# Design review: a minibinder against a Streptomyces SDR family oxidoreductase

The target was an SDR family oxidoreductase from Streptomyces.

Target sequence: MGILDGKVVLITGTGGGMGRVAALIFAREGAKIVGVDIHADENTETAELVHEAGGEMTSIAPVDLTDADQVHQMADKAAAAYGGLDAVYNNAAMMRFGAMPDFSIEDWRATEAGELDIPFFVSKYTWPHLVQRGGGVIINVASEAGLIAGSTPPMIAHTAANAGVIGMTRQLALEGAPHKIRAVAISPGPVLTPASDRDLGNNQAMRDAVTSKVLLKRFAQPEEIVELAAFLASDRASFITGANYPVDGGASAW

Starting binder sequence: RPVKSEEEVLKELEKYLKKNGGKKKFSSASDFIIWAENNGFALDENGEPDYKLVRKYVKKFKKYIR

All structures, and all judgments of whether a change strengthened, weakened or maintained binding, were computed rather than measured.

## 1. N38R+R55K

With N38R+R55K in the binder, predicted binding rose above that of the starting design. On helix 2, N38 had hydrogen-bonded to target Q221 and E223. The longer, positively charged arginine kept the bond to Q221, lay against it and formed a salt bridge with E223. On helix 3, K55 still touched target E52 but lost the salt bridges R55 had made with target E48 and E52. Neither replacement could be credited alone, and both were carried forward.

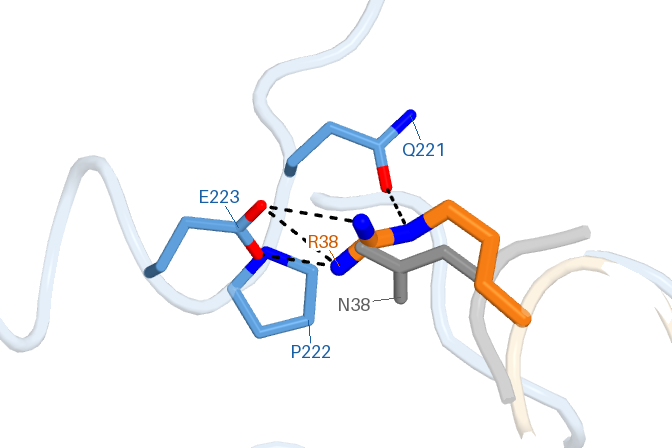
N38R beside target Q221, P222 and E223, with the old side chain gray, the new one orange and target residues blue. The close-ups each come from a single predicted structure, whose polar contacts are dashed; the text follows the consensus of the predictions, so the two can differ.

## 2. A29M+S30D

A29M+S30D was a large predicted regression from the best design so far and was dropped. On helix 2, A29 had rested on target A53, while S30 had touched target L24 and R28 and hydrogen-bonded to the L24 backbone. The variant had no reliable placement on the target. Methionine and aspartate may have been too bulky for this close approach.

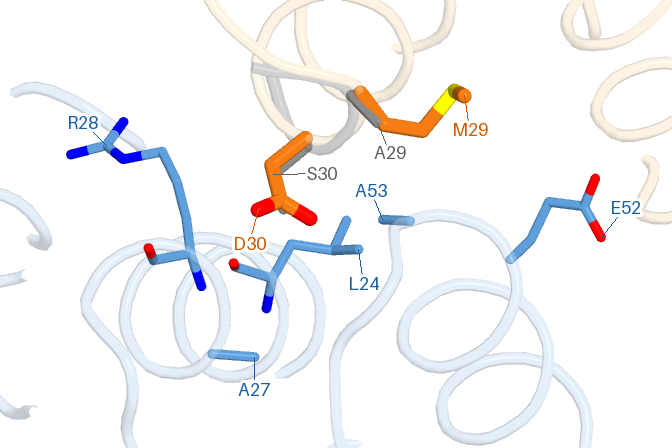
A29M+S30D with target L24, R28, E52 and A53.

## 3. A29V+I34F

Against the best design so far, A29V+I34F was predicted to be far worse, and it was set aside. Binder I34 had covered a hydrophobic patch of target V21, L24 and I25. No trustworthy bound arrangement emerged. Both replacements were nonpolar but larger, suggesting a poor fit on that patch, against target A53, or both.

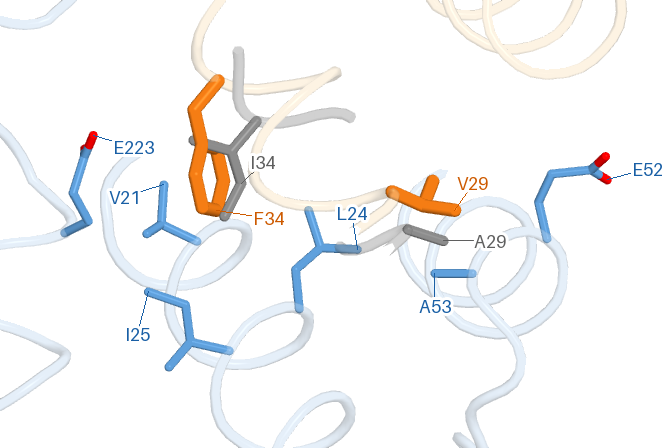
A29V+I34F with target V21, L24, I25 and A53.

## 4. S30A+R38N

The binder bearing S30A+R38N was predicted to hold the target about as well as the best design so far, which stayed unchanged. A30 lost the hydrogen bond to the target backbone but still touched target L24 and R28. N38 traded the salt bridge with target E223 for a hydrogen bond. A small side chain at 30 and a neutral polar one at 38 therefore seemed sufficient.

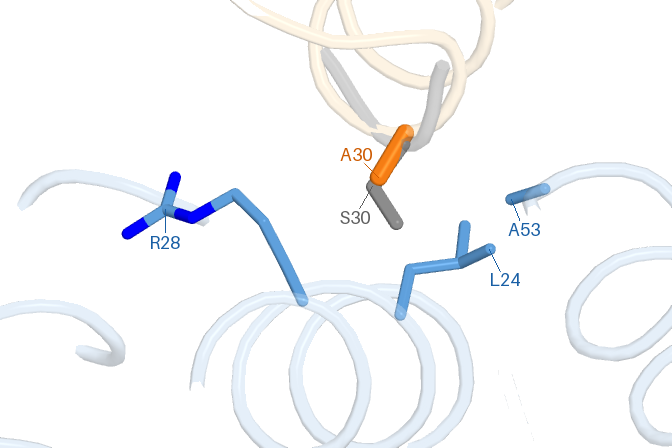
S30A beside target L24, R28 and A53.

## 5. I34L+R38S

Given I34L+R38S, computed binding dropped steeply, and neither replacement was kept. The binder could not be positioned with confidence. Leucine branches differently from isoleucine and may have fitted target V21, L24 and I25 poorly, while serine may have been too short to reach target Q221 and E223.

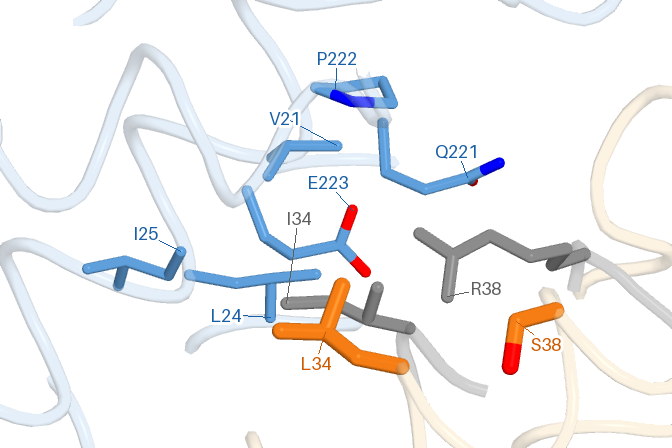
I34L+R38S with target V21, L24, I25, Q221 and E223.

## 6. S30W+E37Q

S30W+E37Q marked a large modelled step back from the best design so far and was discarded. No dependable complex was obtained. Tryptophan plausibly overfilled the space serine had occupied against target L24 and R28, and neutral glutamine could not retain the salt bridge from binder E37 to target R20.

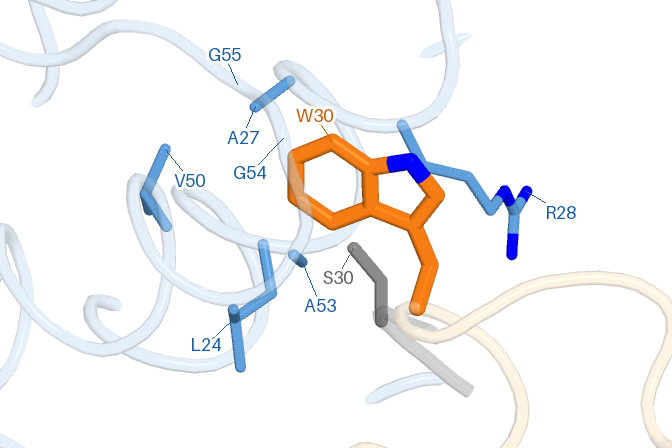
S30W among target L24, A27, R28, V50 and A53.

## 7. E14K+V54T

Compared with the best design so far, E14K+V54T came out better in prediction, and both replacements were carried forward. Position 14, on helix 1, had no persistent target contact before or after. On helix 3, threonine preserved valine's branched shape and its contact with target L49 while adding a hydroxyl. Binder K55 gained a salt bridge with target E48, and binder I33 switched from target A53 to L49. These shifts may have helped, but could not be traced to either replacement.

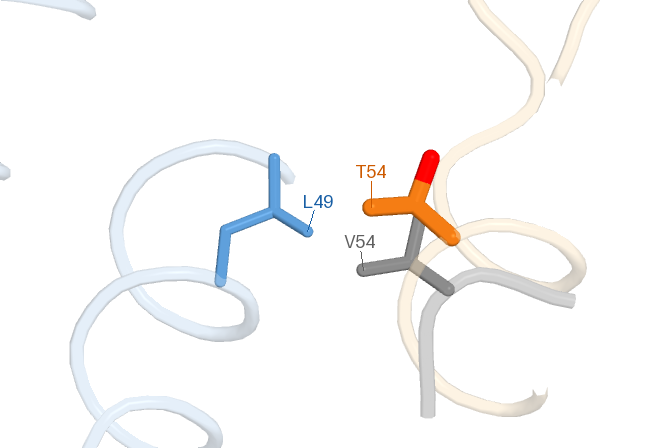
V54T beside target L49.

## 8. K55H+V58H

The binder carrying K55H+V58H was expected to bind far more weakly than the best design so far and was rejected. Both histidines touched target E52, as their predecessors had, and added hydrogen bonds to it. However, the salt bridge from K55 to target E48 disappeared, and binder Y51 lost contact with target E45 and L49. Histidine is mostly uncharged, and its new bonds apparently did not offset those losses on this acidic surface.

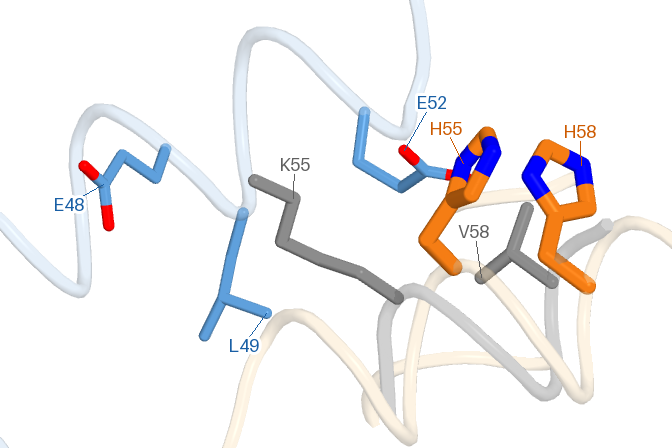
K55H+V58H with target E48, L49 and E52.

## 9. D31A+I34E

Predicted binding fell sharply with D31A+I34E, so the pair was left behind. The variant found no convincing position on the target. Alanine removed an aspartate that had sat near the like-charged target E227 but had also formed a salt bridge with target R28. Glutamate at 34 would have put a charge on the hydrophobic patch, probably at considerable cost.

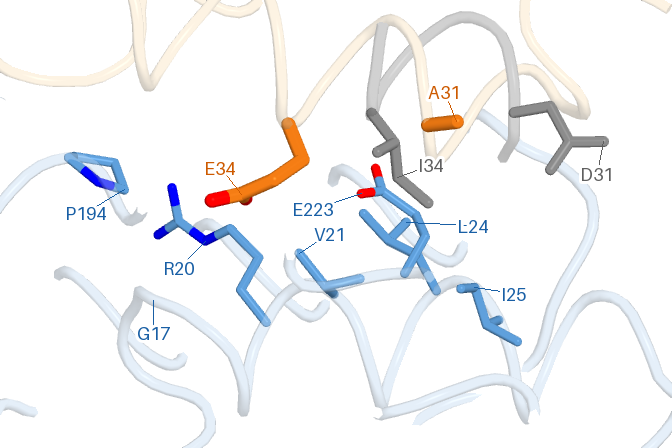
D31A+I34E with target R20, V21, L24 and I25.

## 10. S30A+E37Q

S30A+E37Q was a computed regression from the best design so far and was not adopted. A30 still touched target L24 and R28, but Q37 lost the salt bridge and only grazed target R20 and L49. Binder I33 left target L24 and L49 for A53, and binder I34 lost target V21. Since S30A had been tolerated in variant 4, the missing charge at 37 was the likelier cause.

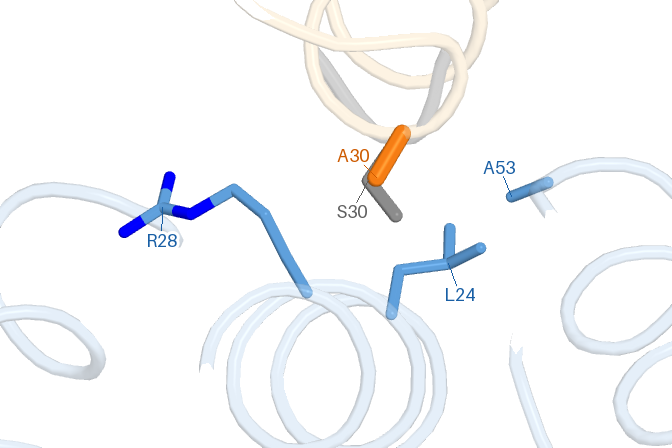
S30A with target L24, R28 and A53.

## 11. S28T+V58A

Set against the best design so far, S28T+V58A was predicted to be much worse and was dropped. Binder S28, in a loop, had leaned on target R28, and binder V58 on target E52. Threonine added a branch and alanine removed packing surface, but the modelled complex was too uncertain to show which mattered.

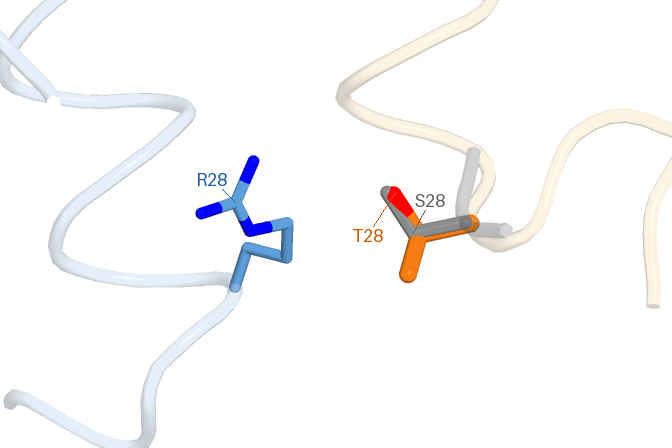
S28T beside target R28.

## 12. I33V+Y51F

The binder with I33V+Y51F was predicted to grip the target far less well than the best design so far and was set aside. V33 still met target L24 and L49, and F51 still met target E45, E48 and L49. Elsewhere, binder K55 lost its salt bridge with target E48, and binder V58 lost contact with target E52. Removing a carbon and a hydroxyl may have shifted helix 3, though contacts at the replaced positions did not explain the decline.

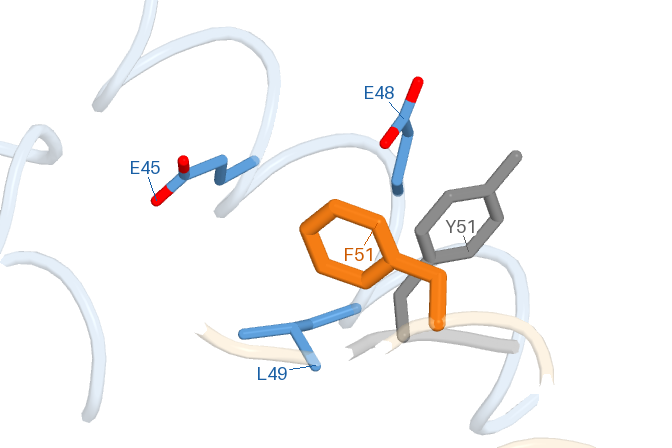
Y51F with target E45, E48 and L49, the old binder overlaid on the new pose.

## 13. D31E+I34L

With D31E+I34L, modelled binding dropped a long way, and the pair was discarded. No credible binding mode emerged. Glutamate kept the charge that had paired with target R28, and leucine kept the hydrophobicity, so length or shape probably mattered. I34L had also featured in variant 5, making it a suspect, although it was never tested alone.

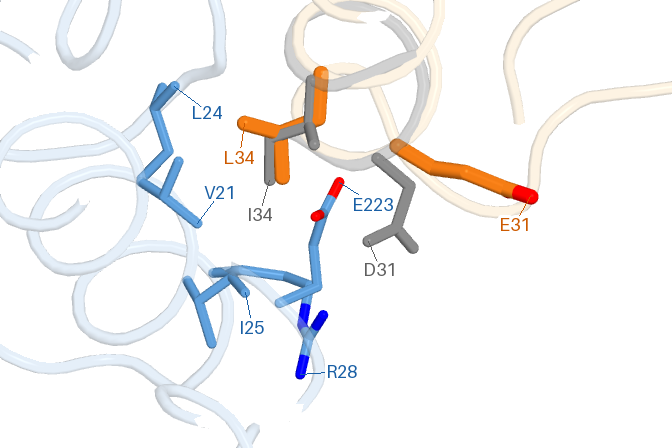
D31E+I34L with target V21, L24, I25 and R28.

## 14. R38N+E48D

R38N+E48D brought essentially no predicted change from the best design so far, which was retained. N38 hydrogen-bonded to target Q221 and E223 in place of arginine's salt bridge with E223. The binder's own E48, in a loop, had paired with target R198, and the shorter aspartate kept that salt bridge. Both sites seemed to accept alternatives that preserved a polar partnership.

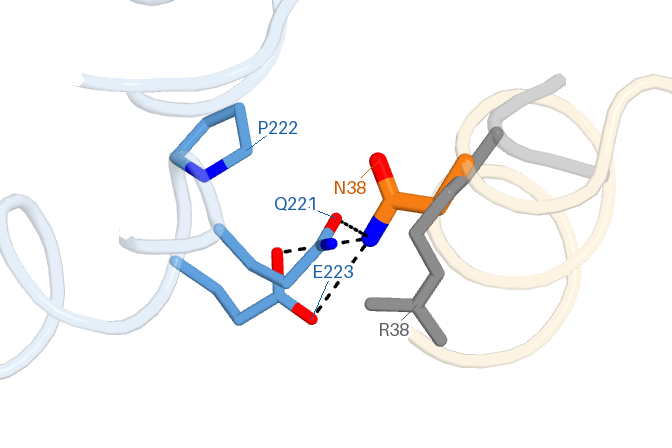
R38N beside target Q221, P222 and E223.

## 15. S30L+T54P

Relative to the best design so far, S30L+T54P was computed to be far worse and was rejected. Its placement on the target was unresolved. Leucine may have crowded target L24 and R28, consistent with the other enlargements at binder position 30. Proline, lacking a backbone amide hydrogen, may have distorted helix 3 where it met target L49.

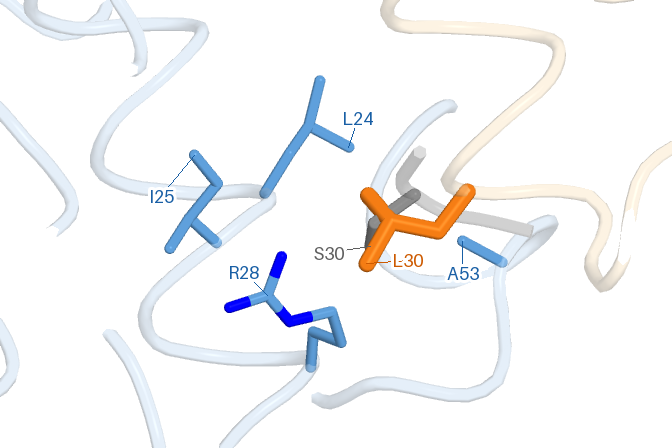
S30L with target L24, I25, R28 and A53.

## 16. V3I+F41Y

The binder bearing V3I+F41Y was predicted to bind more tightly than the best design so far, and both replacements were kept. They added a carbon and a hydroxyl, respectively, at loop positions that made no lasting target contact before or after. The contacts did not explain the gain.

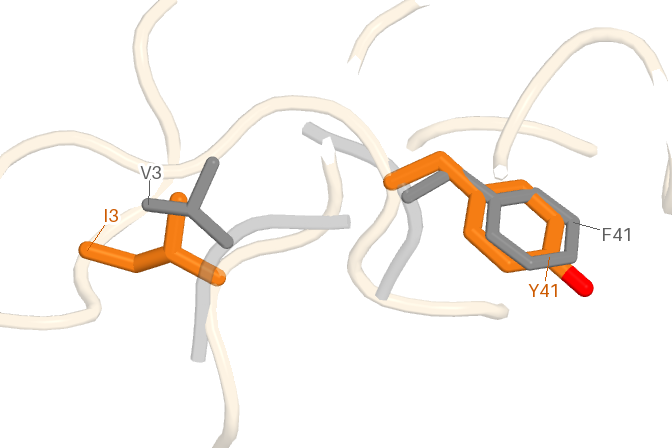
V3I+F41Y, with no target residue near enough to be drawn.

## What this target wants from a binder

The best design overall carried V3I+E14K+N38R+F41Y+V54T+R55K. Its predicted binding was far better than that of the starting design, and its interface was modelled with confidence.

Final binder sequence: RPIKSEEEVLKELKKYLKKNGGKKKFSSASDFIIWAERNGYALDENGEPDYKLTKKYVKKFKKYIR

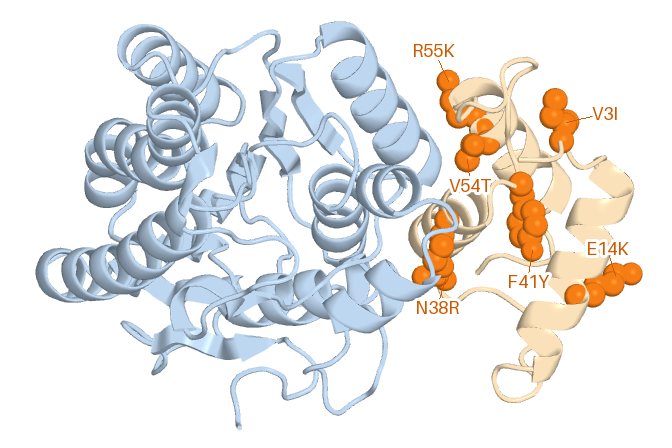
The whole final complex, with the target pale blue, the binder pale orange and side chains that differ from the start as orange spheres.

On helix 2, the predictions favored a closely fitted hydrophobic center: binder I34 on target V21, L24 and I25, and binder I33 on target L24 and L49. Beside it they favored small residues, alanine at 29 and serine or alanine at 30. Around it, acidic binder D31 and E37 paired with target R28 and R20, while arginine or asparagine at 38 engaged target Q221 and E223.

On helix 3, they favored binder Y51 and T54 against target L49, a lysine at 55 reaching target E48, and binder V58 against target E52, which binder K59 also touched.

They disfavored variants that enlarged position 29 or 30, replaced I34, neutralized D31 or E37, or put proline or paired histidines into helix 3. Even the conservative pairs S28T+V58A and I33V+Y51F fared badly. Because every variant carried two replacements, these preferences for individual positions remained inferences.